Antibody replacements against an Ideonella dechloratans N-acetyltransferase

The target N-acetyltransferase: MSESTEPVIVHNAAASRFETKVNGLLCVASYHLHNGVMDMVHTGVPPALEGRGIAGRLVAAALDHARAQGLKVRPSCSYVAVYMRRHPDTLDLQTR

The starting antibody Fv, numbered sequentially along each chain: VH: QVQLVQSGAEVKKPGSSVKVSCKASGYSIIYSYINWVRQAPGQGLEWIGQIYISDGYTNYNAKFQGRVTITVDKSTTTAYMELSSLRSEDTAVYFCAGGEYSDSTSPLEYWGQGTTVTVSS VL: DIQMTQSPSSLSASVGDRVTITCKASQDIDDELAWYQQKPGKAPKFLIYYADLLAWGVPDRFSGSGSGTDFTLTISSLQPEDFATYFCQQFYSLPKTFGQGTKLEIK

Folding the sequences together gives this model.
């Protein structure tokens, strides 16, 4: 069985976040869900894991989930805002 | 809503140490950096260092390395900055700050109220 | 360390004026630049990130531009509440560094 080098993204619905653990360190993309809006409020990547594209993968997973569930996305987190600007195919999900 | 609340003003003598606290509250706050920034009277802003709350990983500005220690109590989400061997040039307002995109090189979106430290004989 | 140089260091302007403040980085920082507003006795207030994105609640008379080494903050029609000191800050690499500040005063 071969392992992907990409981190495994887990949707932890009980904690309202997307997460991955790499080398014992947790990376997160957190949200509040309200009236069909996924308000993405926080993205955290510790320094040992920076530069690996993990924040982008977490946000991508969250946006894929929002699309699958018919949710709109409020990019309260600055990283999410810039991510969606840089990925125009996600802009149909964006709400104020 | 993230809030950063800092400890009160300090008056110190040269050669002593000061320890400033920053209580952070908010959703997912333990997966955040807390940064320390100072501002001497009438001067600009100077970044001191940072700590990641959940694991205590630190980065320091080399200018302060050897004199500054940043720690965290993850159970209370409180960061501490201790500066030793104080000199009059260390007189400043000390801020804690962080952001909702919390990696080591992200912008500083929210700020504590500041703690005035005065170093005088 | 990346040095951030602001100009001018101070300027006087009237309500309604268009004001431009510049910030130059000592090396290419892509678009990883923020702007802050600070009033006396207060913490800095987050205005702009990634050179041109407005923070929540910032009026759209504020705008930013630039990439690489040269950046600009513009206030299109100055309001009384805009008289403050403005700082740029690079977040491209550690240590995070700030410009020296630009004090915007009422004429």

All structures and binding effects described here are computed, not measured.

Q: In the first trial, heavy Tyr52 and Tyr57 of CDR-H2 rest on target Pro46 and Pro47, respectively. How is predicted binding affected by heavy Y52T/Y57F?

A: Negatively. Heavy Phe57 still covers Pro47, but Thr52 only grazes that proline, and the pose shifts, rearranging CDR-H1 contacts. Losing a ring against Pro46 may be the cost, though neither replacement is tested alone.

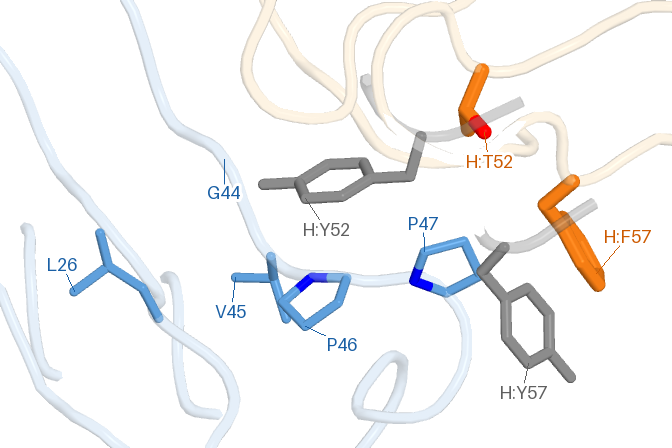
Heavy Y52T/Y57F near target Pro46 and Pro47, with old side chains gray, new ones orange and target residues blue. The close-ups each come from a single predicted structure, whose polar contacts are dashed; the text goes by what most predictions agree on, which may be fewer bonds.

Q: Heavy Tyr27 in CDR-H1 hydrogen-bonds to the target's Ala15 backbone and lies against Ser30, His32 and Val41. Would heavy Y27H be considered affinity-maturing?

A: No, predicted affinity stays about flat, and the parent stands. Histidine keeps only the His32 contact, suggesting that the others contribute little.

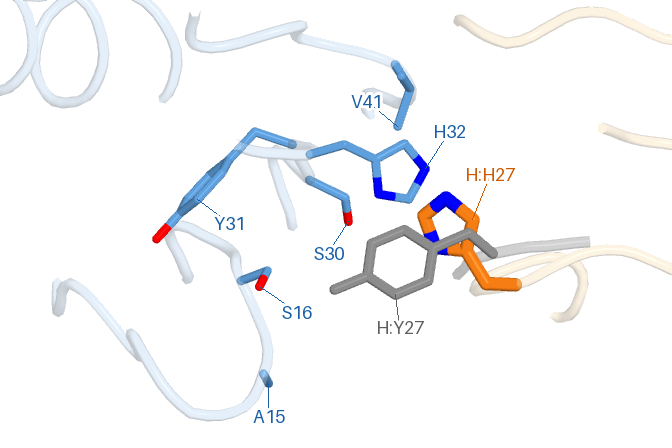
Heavy Y27H with target Ala15, Ser30, His32 and Val41.

Q: Heavy Tyr33 in CDR-H1 touches target Pro47 and hydrogen-bonds to Glu50, while heavy Asp55 in CDR-H2 skims Leu25 and Pro46. Would you keep heavy Y33N/D55L or drop it?

A: Drop it; predicted binding suffers greatly, and no reliable pose emerges. Asparagine probably cannot match tyrosine's ring and reach, although the leucine may share the blame.

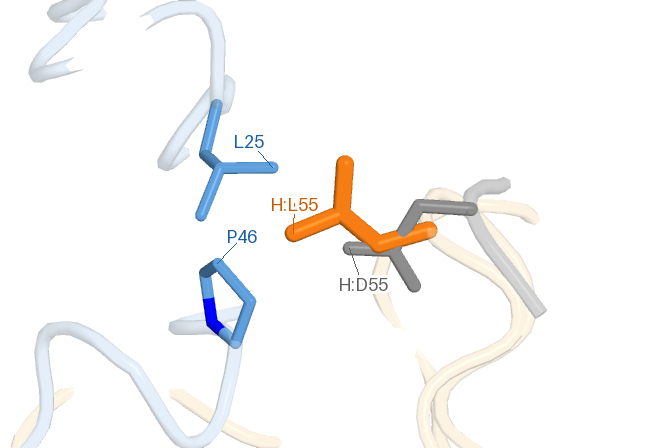
Heavy D55L, laid onto the parent's pose, near target Leu25 and Pro46.

Q: Light Tyr50 in CDR-L2 leans on Val82 in a target helix. Quick check on light Y50D: gain, loss or wash?

A: A large predicted loss, with no dependable pose. A short, charged side chain is likely a poor substitute for a ring covering hydrophobic valine, even with target arginines nearby.

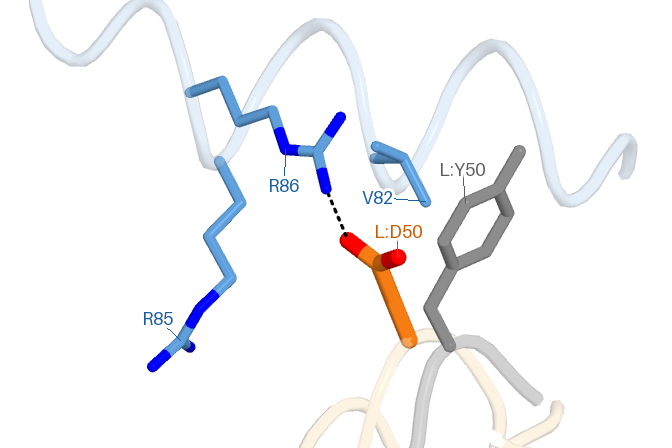
Light Y50D with target Val82, Arg85 and Arg86.

Q: Heavy Ser102 in CDR-H3 pairs its backbone with those of target Thr43 and Val45; light Tyr92 in CDR-L3 has no lasting target contact. Is heavy S102A/light Y92N predicted to bind worse than the parent?

A: No, it is better and becomes the parent. Heavy Ala102 keeps the Thr43 bond, which needs no side-chain hydroxyl, and light Asn92 makes no steady contact either. The Val45 bond and heavy Asp103's packing against target Glu50 drop out, so the contacts do not explain the gain.

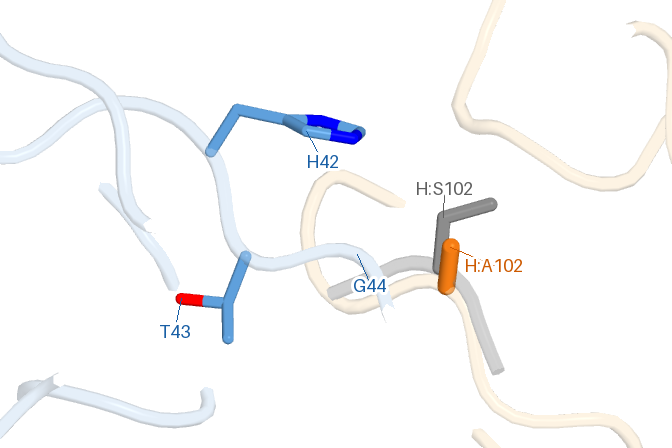
Heavy S102A beside target His42, Thr43 and Gly44.

Q: Target Ser78 has a hydrogen bond with heavy Glu109 in CDR-H3 and lies against light Tyr49 in the framework. Which direction does predicted affinity move with heavy E109D/light Y49E?

A: Sharply downward. Light Glu49 bonds to Ser78, but the shorter heavy Asp109 hardly reaches it, and light Leu53 loses target Arg85. The new bond apparently cannot repay the lost ring and original bond.

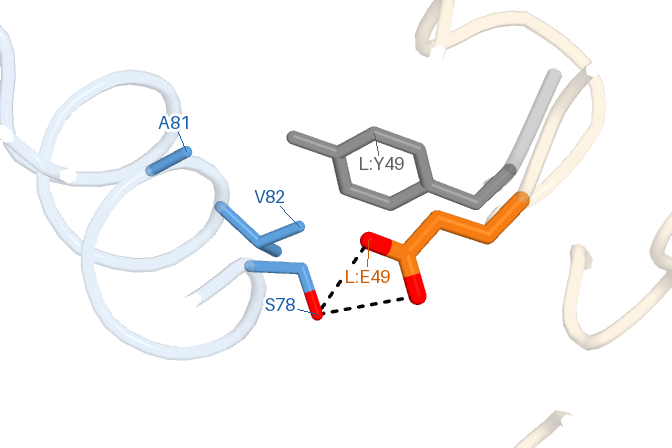
Light Y49E with target Ser78, Ala81 and Val82.

Q: Heavy Tyr101 in CDR-H3 contacts target Thr43 and Tyr79, and light Leu53 in CDR-L2 contacts Val82 and Arg85. How is predicted binding affected by heavy Y101Q/light L53F?

A: Positively, and both are carried forward. Heavy Gln101 retains Tyr79 and hydrogen-bonds to Ser78, while light Phe53 extends its cover to Ala81. Heavy Asp103 again packs against target Glu50, without their earlier close approach of like charges. Both an amide beside the serine and a broader face on the helix could help.

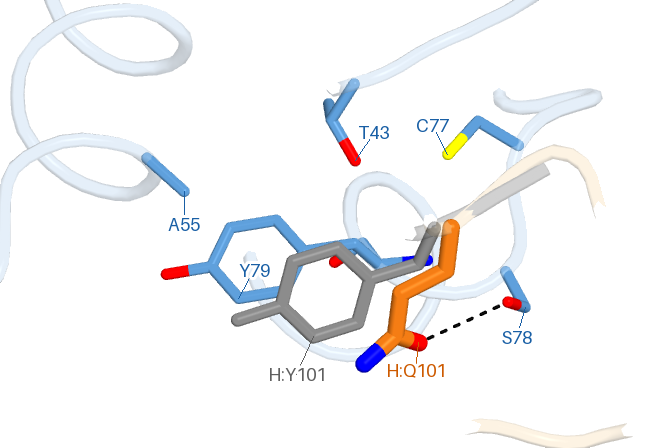
Heavy Y101Q with target Thr43, Ser78 and Tyr79.

Q: Heavy Tyr57 covers target Pro47, and heavy Gly99 in CDR-H3 just brushes His42. Would heavy Y57I/G99D be considered affinity-maturing?

A: No, it badly erodes predicted affinity. Heavy Ile57 still meets Pro47, but Asp99 grazes target Ser78, and heavy Glu109 loses its bond there. Added bulk and charge at 99 may disturb the loop, though isoleucine could also be at fault.

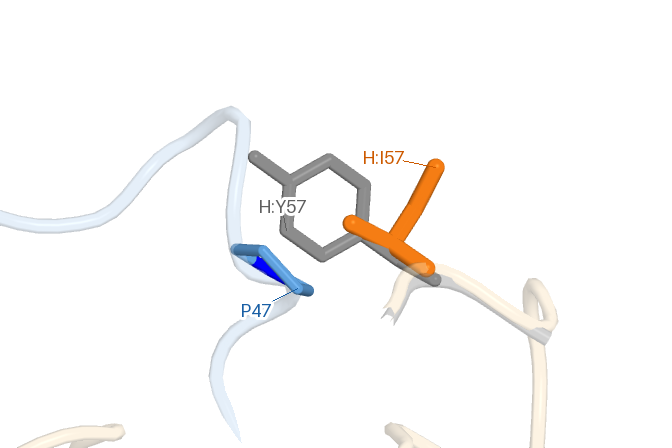
Heavy Y57I against target Pro47.

Q: Heavy Tyr31 in CDR-H1 lies on target Leu26 and Val28, and its backbone bonds to His42. Would you keep heavy Y31E or drop it?

A: Either way; predicted binding hardly shifts, and the parent is retained. Glutamate gives up Leu26 but keeps Val28 and the backbone bond, so the ring seems dispensable.

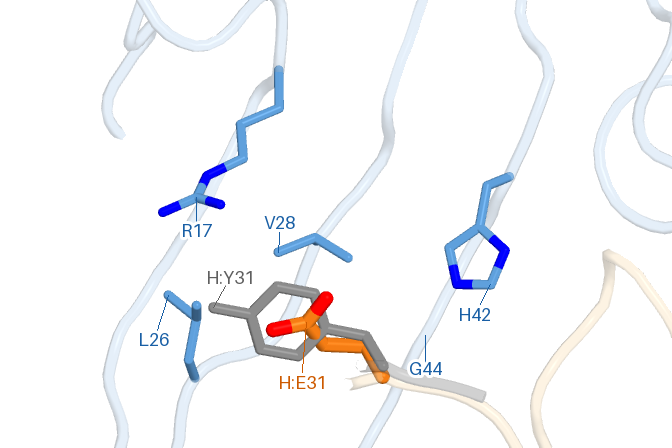
Heavy Y31E with target Leu26, Val28 and His42.

Q: Heavy Tyr27 now bonds to the target's Ala15 backbone and touches His32, while heavy Tyr52 spans Pro46 and Pro47. Is heavy Y27F/Y52L a gain, a loss or a wash?

A: A severe predicted loss, leaving the pose uncertain. Histidine at 27 gave up the Ala15 bond harmlessly, so suspicion falls on removing the ring at 52, though this pair cannot prove it.

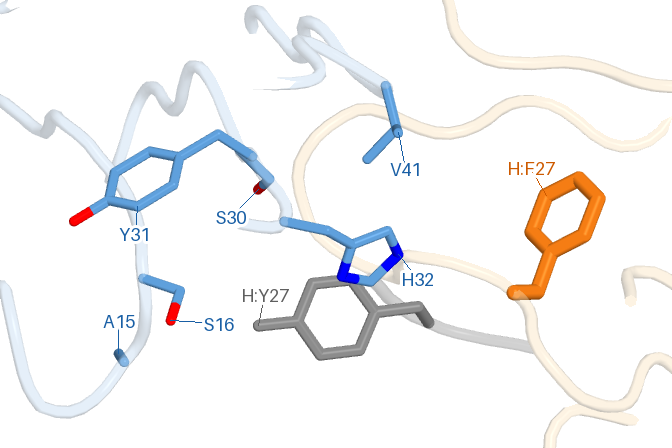
Heavy Y27F, laid onto the parent's pose, near target Ala15, Ser30 and His32.

Q: Heavy Ser28 in CDR-H1 hydrogen-bonds to target Ser30 and touches His42. Is heavy S28R predicted to bind worse than the parent?

A: Yes, it is worse. Arginine keeps the Ser30 bond and reaches the backbones of target Ala15 and Ser16, but leaves His42. Restraining a long, flexible side chain may cost more than those bonds return.

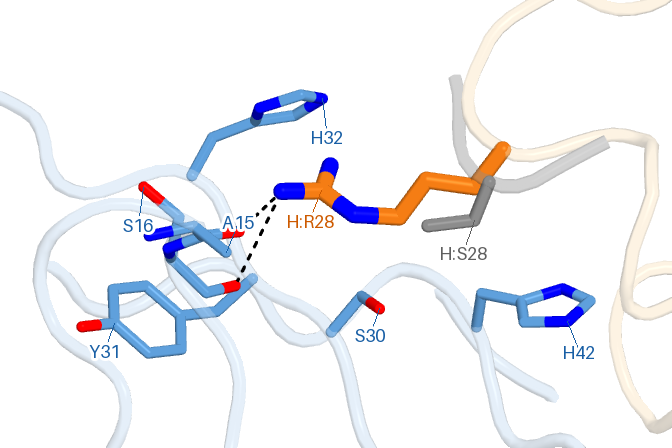
Heavy S28R with target Ala15, Ser16, Ser30 and His42.

Q: Heavy Gly99 skims target His42, and in the current parent heavy Ala102 pairs its backbone with both Thr43 and Val45. Which direction does predicted affinity move with heavy G99Q/A102Y?

A: Steeply downward. Heavy Gln99 still only skims His42. Heavy Tyr102 presses on target Gly44, Val45, Glu50, Ala55 and Tyr79 but loses both backbone bonds. Extra bulk at either position plausibly disrupts the close backbone pairing.

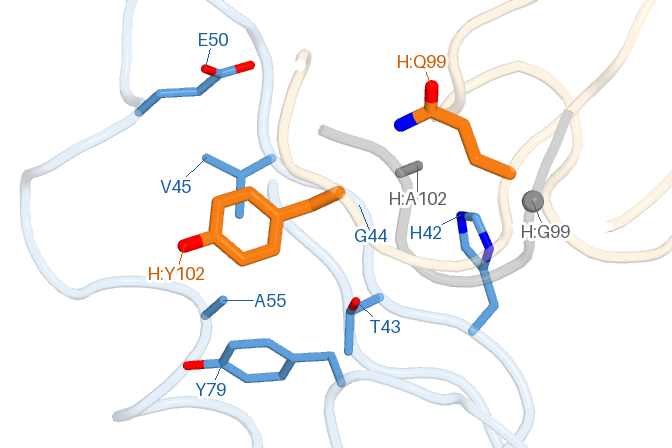
Heavy G99Q/A102Y with target His42, Thr43, Val45, Glu50 and Tyr79.

Q: Heavy Asp55 brushes target Pro46 and Pro47, while heavy Gln101 bonds to Ser78 and touches Tyr79. How is predicted binding affected by heavy D55Q/Q101Y?

A: Negatively. Heavy Gln55 remains peripheral, and Tyr101 trades the Ser78 bond for contact with Thr43. Heavy Ala102 loses its Val45 bond, and the like charges of heavy Asp103 and target Glu50 draw close again. This supports glutamine at 101 without isolating it.

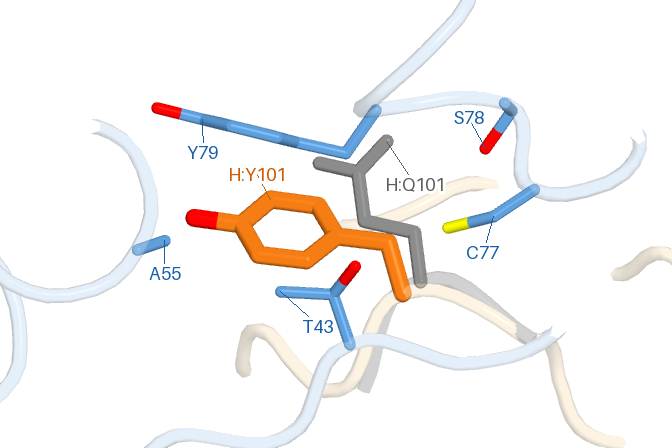
Heavy Q101Y with target Thr43, Ser78 and Tyr79.

Q: Heavy Asp55 sits at the edge of the target's two prolines, and heavy Asp103 in CDR-H3 rests against Glu50. Would heavy D55N/D103E be considered affinity-maturing?

A: No, predicted affinity is roughly unchanged, so neither is adopted. Both new side chains touch the target only lightly. Heavy Tyr27 gains a bond to the target's Tyr31 backbone while heavy Gln101 loses its Ser78 bond, so either these offset or neither is decisive.

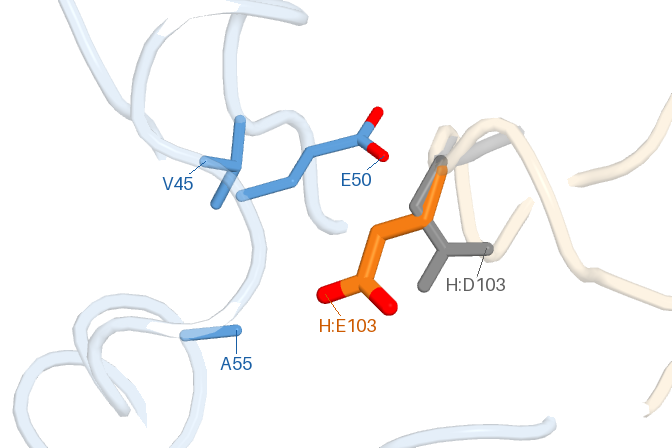
Heavy D103E near target Val45, Glu50 and Ala55.

Q: Heavy Glu100 in CDR-H3 bonds to target His42 through both side chain and backbone, and pairs its backbone with Thr43. Would you keep heavy E100S or drop it?

A: Keep it; predicted binding improves, making this the parent. Serine gives up the side-chain bond to His42 but preserves both backbone bonds, nestles against target Cys77 and bonds to the Ser78 backbone. A small, neutral hydroxyl appears to fit here better than a long acid.

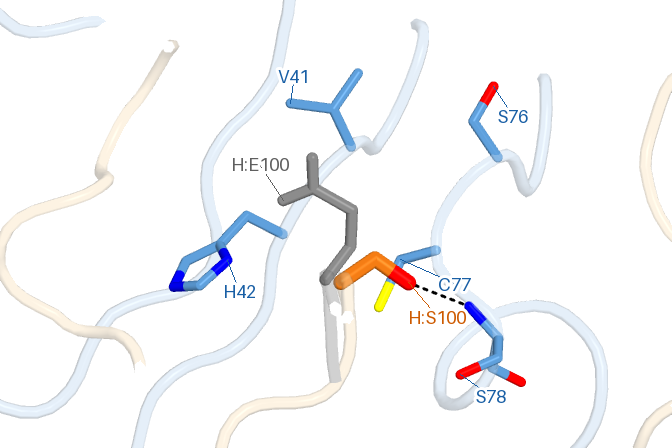
Heavy E100S with target His42, Cys77 and Ser78.

Q: Heavy Ser100 engages target His42, Thr43, Cys77 and Ser78, and light Phe53 covers Ala81, Val82 and Arg85. Is heavy S100A/light F53I a gain, a loss or a wash?

A: A large predicted loss. Heavy Ala100 loses only the Ser78 bond, and light Ile53 only Ala81. Each undoes a contact gained in an earlier improvement, so both may contribute.

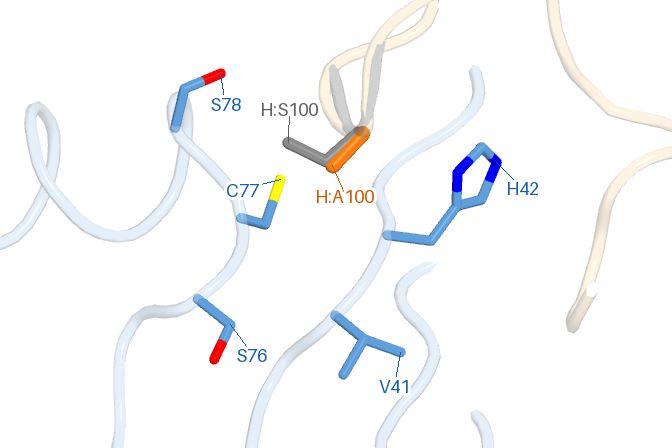
Heavy S100A with target His42, Cys77 and Ser78.

The best design carries heavy E100S/Y101Q/S102A and light L53F/Y92N. It is predicted to bind far better than the starting antibody, with a confidently modelled interface.

Its sequence: VH: QVQLVQSGAEVKKPGSSVKVSCKASGYSIIYSYINWVRQAPGQGLEWIGQIYISDGYTNYNAKFQGRVTITVDKSTTTAYMELSSLRSEDTAVYFCAGGSQADSTSPLEYWGQGTTVTVSS VL: DIQMTQSPSSLSASVGDRVTITCKASQDIDDELAWYQQKPGKAPKFLIYYADFLAWGVPDRFSGSGSGTDFTLTISSLQPEDFATYFCQQFNSLPKTFGQGTKLEIK

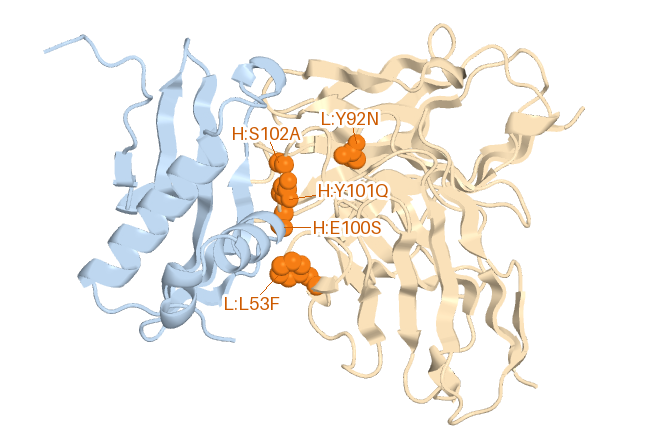
The whole final complex, with the target pale blue, the binder pale orange and side chains that differ from the start as orange spheres.

The predictions favor a CDR-H3 that lies close against the target's backbone at Thr43 and Val45. That means glycine at heavy 99, a small hydroxyl at 100 for the Ser78 backbone, probably an amide at 101 beside Ser78 and Tyr79, and a small residue at 102. Heavy Glu109 seems to need its length to reach Ser78.

On either side, they favor aromatic rings: heavy Tyr33, Tyr52 and Tyr57 around target Pro46 and Pro47, and light Tyr49, Tyr50 and Phe53 along the helix from Ser78 to Arg85. The clearest evidence is for light Tyr50, since the others change only in pairs. Light Asp31 and Asp52 form modelled salt bridges with target Arg86 and Arg85, but are never varied.

Heavy 27, 31, 55 and 103 tolerate some substitution. The predictions argue against bulk at heavy 99 or 102, arginine at heavy 28, acids in place of the light-chain tyrosines at 49 and 50, and trading a close fit for additional contacts.